# Reading a nanobody interface on an Oxalobacter STAS domain protein

Our starting design is a 120-residue nanobody, modelled with its CDR2 and CDR3 loops against a STAS domain-containing protein from Oxalobacter. Nobody has measured binding here; every structure and outcome we discuss is a computed prediction.

The target: MSVSITSLSFSSAKEALKTGLEAIKGGQTAFDLGSITTTDSSSIAVMLAWQRAAKAASTPLQFLNTPDNILSLAALYGVTDLLGLPAPVNAHGEATH

The starting nanobody: QVQLVETGGGLVQAGGSLRLSCAASGNISSIKEMGWFRQAPGKQRELVAAILLGDIPVYADSVKGRFTISRDNTKGSVYLQMNSLKPEDTAVYYCAAASSYPSDGKYDYWGRGTQVTVSS

Backbone model:
Amino acid sequence: MSVSITSLSFSSAKEALKTGLEAIKGGQTAFDLGSITTTDSSSIAVMLAWQRAAKAASTPLQFLNTPDNILSLAALYGVTDLLGLPAPVNAHGEATH
Amino acid sequence: QVQLVETGGGLVQAGGSLRLSCAASGNISSIKEMGWFRQAPGKQRELVAAILLGDIPVYADSVKGRFTISRDNTKGSVYLQMNSLKPEDTAVYYCAAASSYPSDGKYDYWGRGTQVTVSS
């Protein structure tokens, strides 16, 4: 089962964090990120906070349909594996196996 | 405007430790994100560590478990504790700050850098 996340930039970060934490407490195990269009470093910070809460609750959390922009930011900040995300594929994908 | 000054660089043997400090001055209330970058000779500048949303540390894969970024709320300073240093950590280390939440990892303000040299 999954929860759809529609906004995950700074302007919505506090509400997204709260909503996601409530969903994790309620036993949700998957967040669908496919509708997100704008991203910034706050997106990464919220996703990290969600994973910390899920770990504390012993509830696995999976991100579905993660936008390429988030994958790129996660790789930049070195948190791809911590967030459970696939490695990004880019025009220079020869560096990503 | 924001000014950033790094201190704490130097020469250290492999396996050793250094602590870098970054002092911010000027319009520091405008800062949304701070981090440490490094540039080795002939290489592009790369992220080492950052504190996201003022509170959440992130680290490049190459330094995880060895480096710790922290902040002193009383002084608005940011620090980088570097343990278990390796020769490949040799670089100029830059403190950087952004007045927005970066969507592409670009920061607006940069210090002059401090040299870290790790001998084998």
């Amino acid at each position: 089962m999954s929860v759809s996340i529609t906004s995950l930039s700074f302007s919505s970060a506090k509400e997204a964090l709260k909503t996601g934490l409530e969903a994790i407490k309620g036993g949700q195990t998957a967040f669908d990120l496919g509708s997100i269009t704008t991203t910034d470093s706050s997106s990464i910070a919220v996703m990290l906070a969600w994973q910390r809460a899920a770990k504390a609750a012993s509830t696995p959390l999976q991100f579905l349909n993660t936008p390429d922009n988030i994958l790129s930011l996660a790789a930049l900040y070195g948190v791809t594996d911590l967030l459970g995300l696939p490695a990004p594929v880019n025009a220079h994908g020869e560096a990503t196996h | 405007q924001v000014q950033l000054v790094e201190t704490g660089g130097g020469l250290v043997q492999a396996g050793g430790s250094l602590r870098l400090s970054c002092a911010a001055s000027g319009n520091i209330s405008s800062i949304k994100e701070m981090g440490w970058f490094r540039q080795a000779p002939g290489k592009q500048r790369e992220l080492v560590a950052a504190i996201l949303l003022g509170d959440i540390p992130v680290y490049a894969d190459s330094v995880k478990g060895r480096f710790t970024i922290s902040r002193d709320n009383t002084k608005g300073s940011v620090y980088l504790q570097m343990n278990s240093l390796k020769p490949e950590d040799t670089a100029v280390y830059y403190c950087a700050a952004a007045s927005s939440y970066p969507s592409d990892g670009k920061y607006d303000y940069w210090g002059r850098g401090t040299q870290v040299t790790v001998s084998s």

Numbering is sequential along each chain, with no antibody scheme. The binder's CDR2 lies along the target helix running from Ser41 to Ala49, while CDR3 meets the target's loop residues Phe10 and Asp40. In CDR1, the binder's Glu33 hydrogen-bonds to target Ser41 and Tyr77.

We build each mutant on the best design so far, the incumbent, and compare the two.

## 1. Asp104Trp

We begin in the binder's CDR3, where Asp104 only grazes target Leu73 and Leu76. Carrying Asp104Trp, the complex is predicted to be far less stable than the incumbent. No reliable pose emerges. Leucines might seem to invite an aromatic partner, but the loop may need a small or charged residue here.

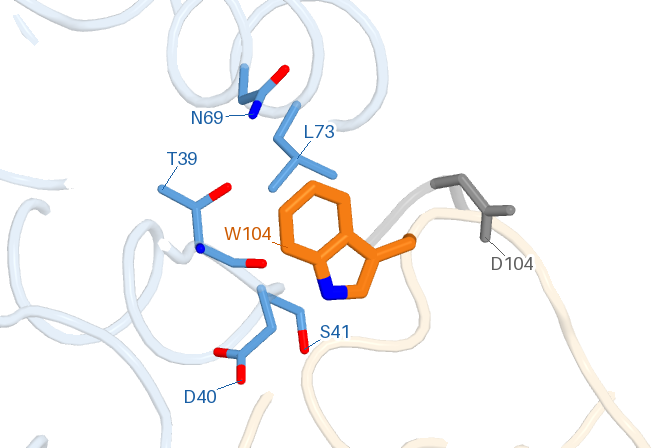
Asp104Trp overlaid on the earlier pose near target Asp40, Ser41 and Leu73, with the old side chain gray, the new one orange and target residues blue. Throughout, dashed lines are the polar contacts of just the one model drawn; the text follows the consensus of the predictions, so the two can differ.

## 2. Ile56Val and Asp104Phe

Now we shorten the binder's Ile56, which rests on target Ala45 and Leu48, and put phenylalanine at the lightly engaged position 104. The takeaway is that predicted binding deteriorates sharply. The pose is again uncertain. A second aromatic at 104 fits our suspicion about bulk, though the valine may contribute.

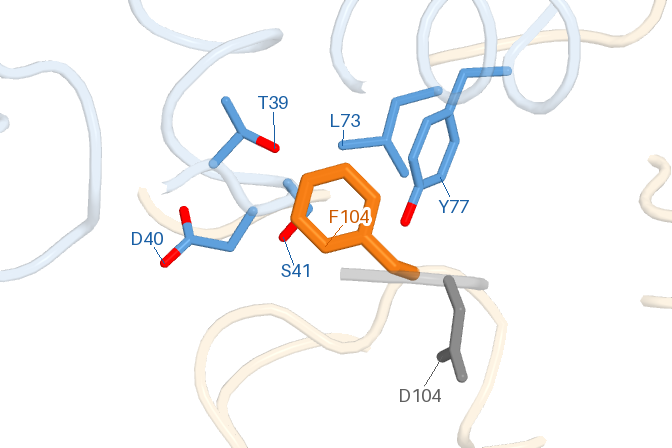
Asp104Phe overlaid on the earlier pose, near target Asp40, Leu73 and Tyr77.

## 3. Tyr101Thr and Gly105Pro

In CDR3, Tyr101 lies against target Phe10 and Asp40, and Gly105 skims Leu73 and Leu76. Assessing this pair suggests much poorer binding, with no dependable placement. Threonine removes a ring and proline restricts the backbone, so either could be responsible.

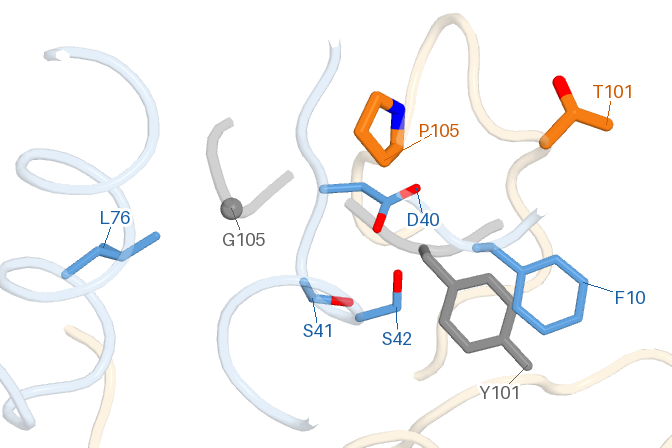
Tyr101Thr and Gly105Pro overlaid on the earlier pose, with target Phe10, Asp40 and Leu76.

## 4. Glu33Tyr and Leu53Ile

The binder's Glu33 makes those hydrogen bonds to Ser41 and Tyr77, while its Leu53 touches target Phe10, Ser42 and Ala45. The computed call on this mutant is far worse. It finds no convincing pose. Losing a carboxylate that bridges two hydroxyl-bearing residues is a plausible cause, but we cannot separate it from the isoleucine.

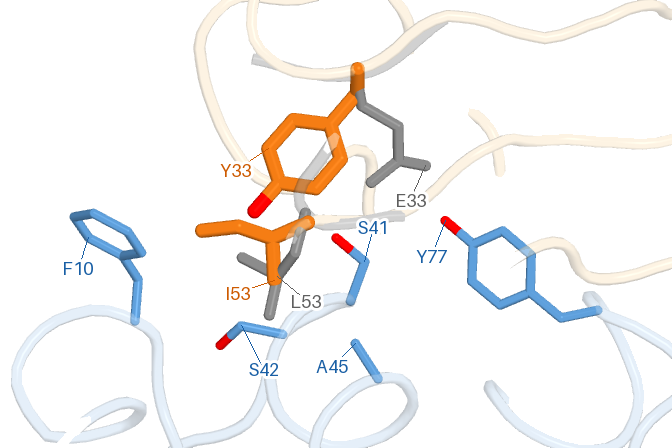
Glu33Tyr and Leu53Ile overlaid on the earlier pose, with target Phe10, Ser41, Ser42 and Tyr77.

## 5. Tyr101Arg

The binder's Tyr101 neighbours both Phe10 and the acidic Asp40. If you put arginine there, predicted binding goes down, and the pose becomes doubtful. Arginine could in principle pair with aspartate, but that apparently does not make up for the missing ring.

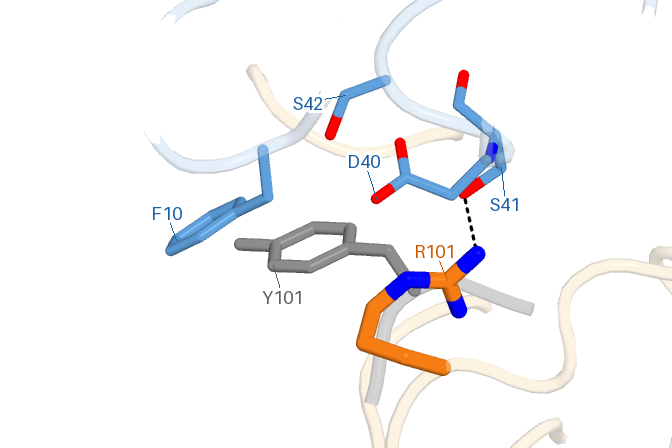
Tyr101Arg beside target Phe10 and Asp40.

## 6. Tyr101Glu

Next comes the opposite charge, facing the same Phe10 and Asp40. The Tyr101Glu mutant is expected to be far less able to bind, and it has no trustworthy pose. Repulsion from Asp40 may add to the loss of aromatic packing, which would explain why it fares worse than arginine.

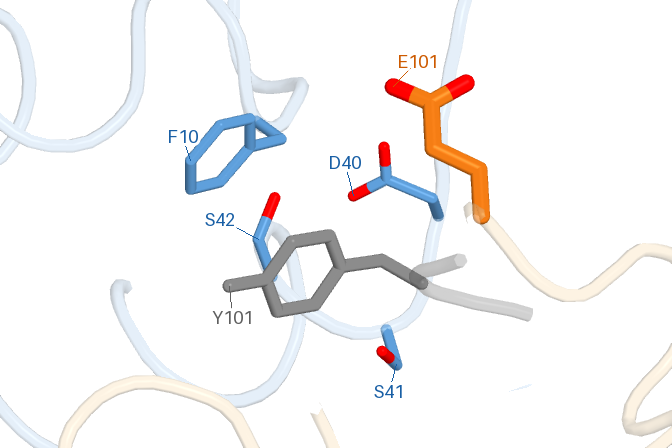
Tyr101Glu overlaid on the earlier pose, beside target Phe10 and Asp40.

## 7. Ala50Gly and Ser103Leu

Ala50, in CDR2, brushes target Tyr77, and Ser103, in CDR3, sits against Asp40. With both substitutions, the modelled complex appears much less stable than the incumbent. Its arrangement is unresolved. Glycine could loosen CDR2, or leucine could be a poor neighbour for an aspartate.

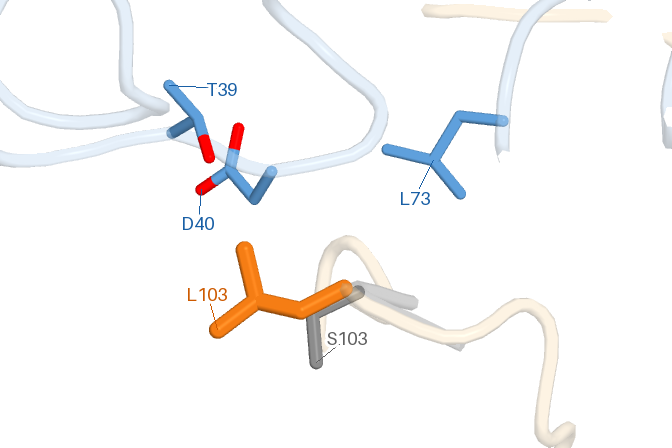
Ser103Leu near target Thr39, Asp40 and Leu73.

## 8. Leu52Ile and Leu53Asn

These are adjacent CDR2 leucines: Leu52 contacts target Ile44, Ala45 and Tyr77, and Leu53 contacts Phe10, Ser42 and Ala45. Here the takeaway is that predicted binding improves, and we carry both substitutions forward.

Ile52 keeps the leucine's partners and adds Ser41. Asn53 gives up Phe10, stays on Ala45 and hydrogen-bonds to Ser42. Elsewhere, the binder's Leu47 gains target Leu76, and its Val58 loses Val79. An amide suits a serine hydroxyl, but this pair cannot tell us which substitution helps.

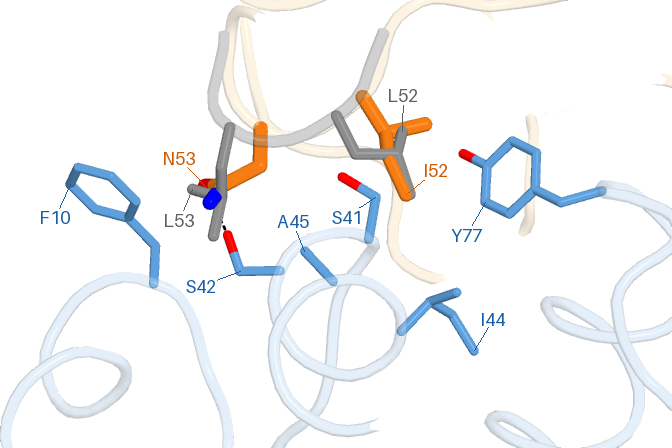
Leu52Ile and Leu53Asn with target Ser42, Ile44, Ala45 and Tyr77.

## 9. Ser103Gly

On the new incumbent, we strip away the side chain of Ser103, which touches target Asp40. Evaluating this mutant suggests far poorer binding, without a credible pose. Perhaps the contact matters, or perhaps glycine leaves CDR3 too flexible.

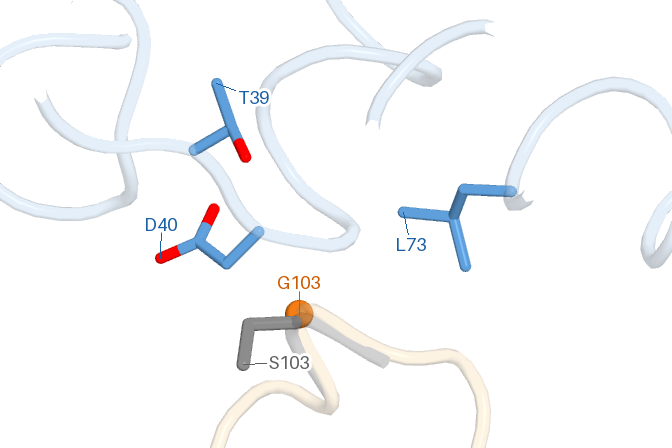
Ser103Gly near target Thr39, Asp40 and Leu73.

## 10. Gly105Phe

The binder's Gly105 has only glancing contact with target Leu73 and Leu76. For phenylalanine here, the predicted verdict is far worse. We get no clear pose. Taken with the proline mutant, this suggests the loop needs glycine's small size or backbone freedom.

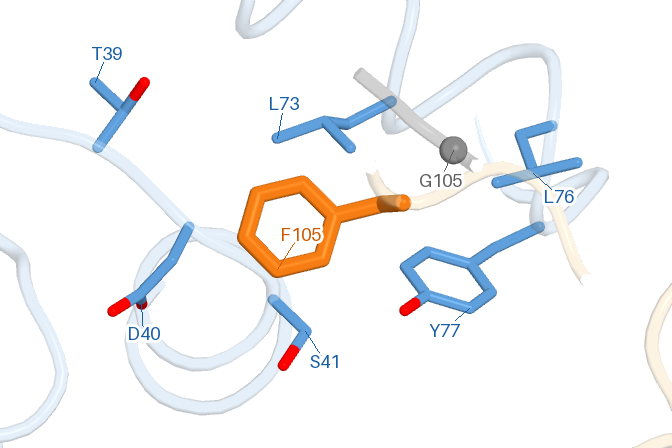
Gly105Phe near target Leu73, Leu76 and Tyr77.

## 11. Gly54Phe

We make the same substitution in CDR2, where Gly54 has no consistent contact with the target. If you do this, predicted binding goes up a great deal, and the mutant becomes the incumbent.

Phe54 reaches target Ala13, Lys14, Leu17, Ala45 and Val46. The ring probably covers an unused, largely hydrophobic patch between helices, and since this is a single substitution, it earns the credit. The binder's Asn53 also shifts its packing from Ala45 to Ser42, and Val58 regains Val79.

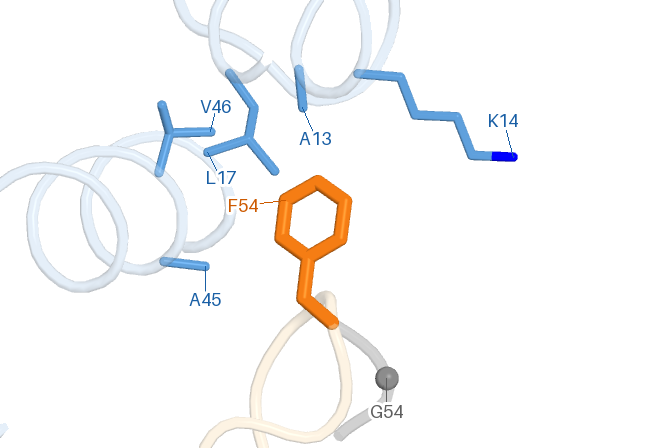
Gly54Phe, with the old binder overlaid on the new pose, among target Ala13, Lys14, Leu17, Ala45 and Val46.

## 12. Asn53Leu

Now we restore leucine at binder position 53, where asparagine hydrogen-bonds to Ser42. This mutant is predicted to be about as able to bind as the incumbent, so Asn53 stays.

Leucine touches Phe10, Ser42 and Ala45, and the binder's Ile56 picks up Leu48, but Phe54 loses Ala13 and Lys14. These exchanges seem to cancel. With Phe54 present, the hydrogen bond looks dispensable.

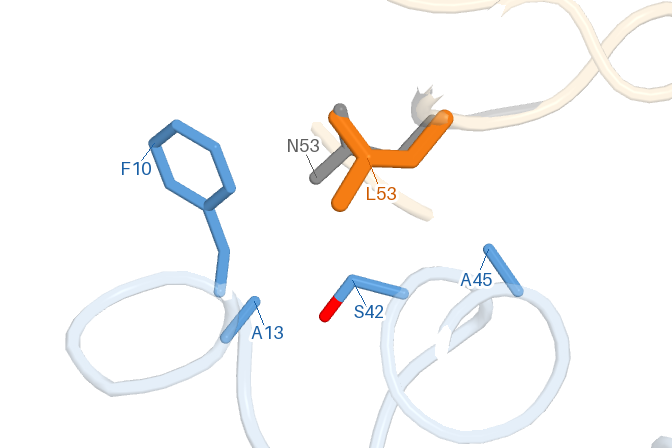
Asn53Leu with target Phe10, Ala13, Ser42 and Ala45.

## 13. Ile52Ser and Tyr101Asn

Two large binder side chains become small and polar: Ile52, on target Ile44, Ala45 and Tyr77, and Tyr101, on Phe10 and Asp40. Carrying both, the computed complex appears far less stable, with no settled pose. Each substitution probably sacrifices nonpolar packing, in shares we cannot assign.

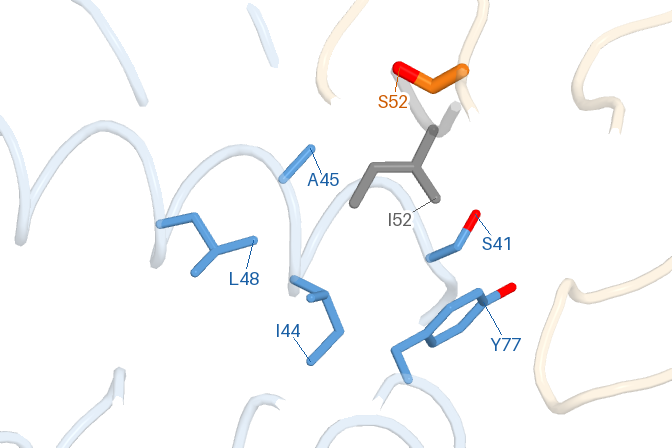
Ile52Ser overlaid on the earlier pose, with target Ile44, Ala45 and Tyr77.

## 14. Ile52Leu and Ser103Glu

We return Ile52, still on Ile44, Ala45 and Tyr77, to leucine, and replace Ser103, next to target Asp40, with glutamate. The takeaway is that modelled binding improves, making this the incumbent.

Both positions keep their partners. The binder's Ile56 gains Leu48, while Phe54 loses Ala45. These contacts do not really explain the gain, especially with an acid now beside an acid, and neither substitution can claim it alone.

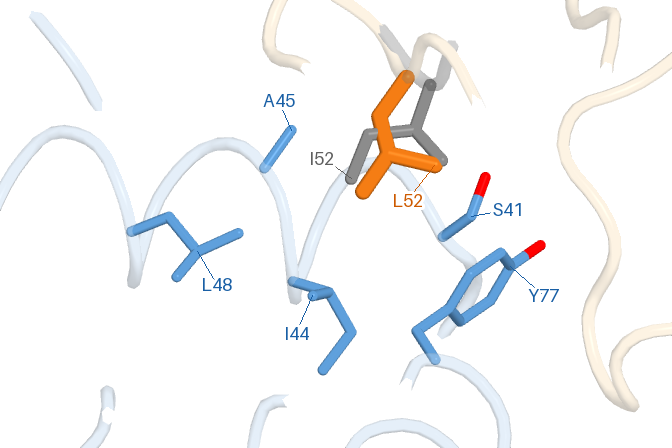
Ile52Leu with target Ile44, Ala45, Leu48 and Tyr77.

## 15. Pro102Gln and Tyr107Leu

In CDR3, the backbone of Pro102 hydrogen-bonds to the backbone of target Ser41, and Tyr107 lightly touches Tyr77. Assessing the two substitutions suggests much poorer binding.

Yet Gln102 keeps that bond and makes another to Ser41, while Leu107 loses steady contact. Proline's rigidity or tyrosine's support of the loop may matter more than an extra hydrogen bond.

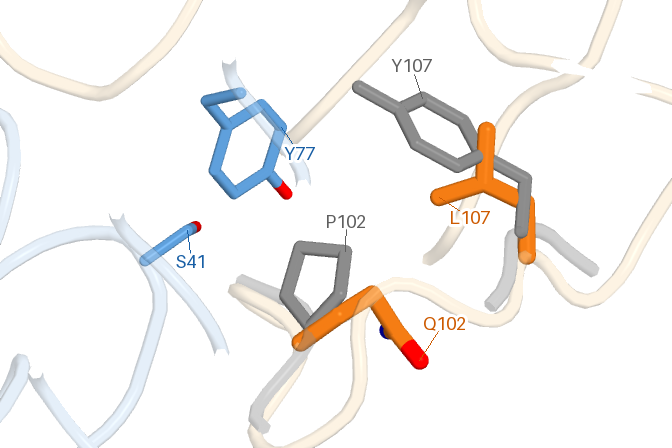
Pro102Gln and Tyr107Leu with target Ser41 and Tyr77.

## 16. Tyr101Leu and Pro102Ser

Here we change the binder's Tyr101, on Phe10 and Asp40, together with Pro102, bonded to Ser41. The computed call is far worse.

Leu101 keeps both partners, but Ser102 loses the backbone bond and merely skirts Thr39, Asp40, Ser41 and Leu73. The binder's Lys32 gains Phe10, while Ala50 loses Tyr77 and Glu103 loses Asp40. A shifted CDR3 is a reasonable reading, and either substitution could cause it.

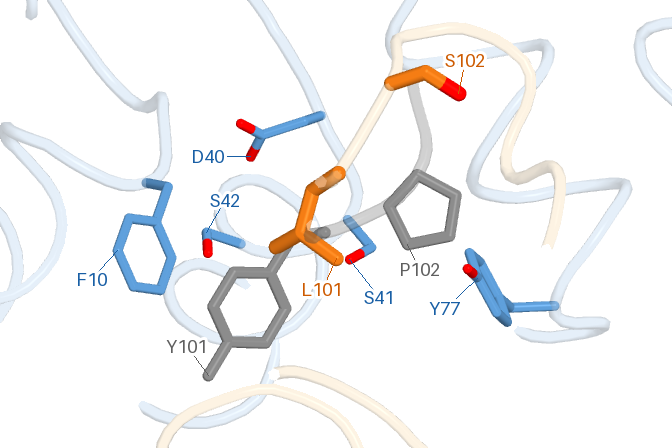
Tyr101Leu and Pro102Ser with target Phe10, Asp40 and Ser41.

## 17. Leu52Tyr and Ile56Met

In CDR2, Leu52 sits on target Ile44, Ala45 and Tyr77, and Ile56 covers Ala45, Leu48 and Ala49. If you make both substitutions, predicted binding falls steeply, and the pose cannot be trusted. Tyrosine may overfill its site, or flexible methionine may fit the helix less well.

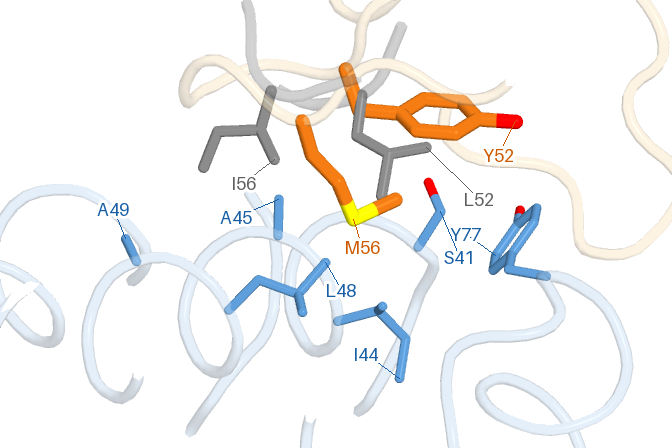
Leu52Tyr and Ile56Met overlaid on the earlier pose, with target Ile44, Ala45, Leu48 and Tyr77.

## What this target wants

The best design overall is mutant 14: QVQLVETGGGLVQAGGSLRLSCAASGNISSIKEMGWFRQAPGKQRELVAAILNFDIPVYADSVKGRFTISRDNTKGSVYLQMNSLKPEDTAVYYCAAASSYPEDGKYDYWGRGTQVTVSS

It differs from the start by Leu53Asn, Gly54Phe and Ser103Glu. It is predicted to bind far better, with a confidently modelled interface.

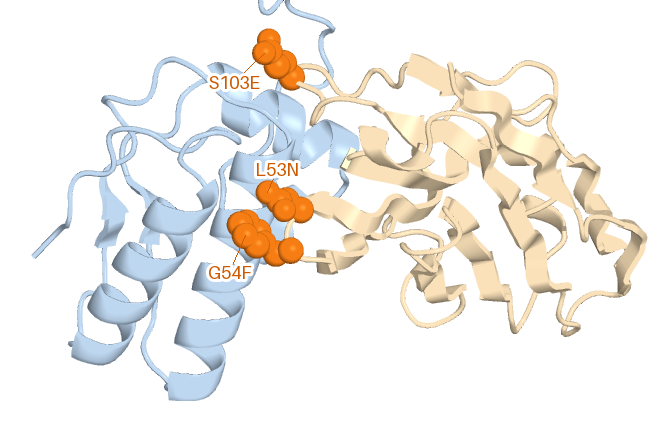
The whole final complex, with the target pale blue, the binder pale orange and side chains that differ from the start as orange spheres.

The predictions favor a largely hydrophobic CDR2. The clearest gain is phenylalanine at binder position 54, against target Ala13, Lys14, Leu17 and Val46. Position 52 suits leucine or isoleucine, Ile56 covers the helix beside it, and position 53 accepts asparagine or leucine.

Target Tyr77 is surrounded by the binder's Leu47, Ala50, Leu52 and Val58, with Glu33 hydrogen-bonding to it and to Ser41. Framework Lys64 adds a bond to the backbone of target Gly78. Of these binder residues, none was changed in isolation, so their importance is inferred mainly from contacts.

In CDR3, the predictions favor keeping Tyr101 on Phe10 and Asp40, Pro102 at Ser41, and serine or glutamate at 103. They argue against charge at 101, glycine at 103, and aromatic bulk at 104 or 105. On this target, an added ring seems to pay where it can reach open hydrophobic surface from CDR2, while CDR3 tolerates little change.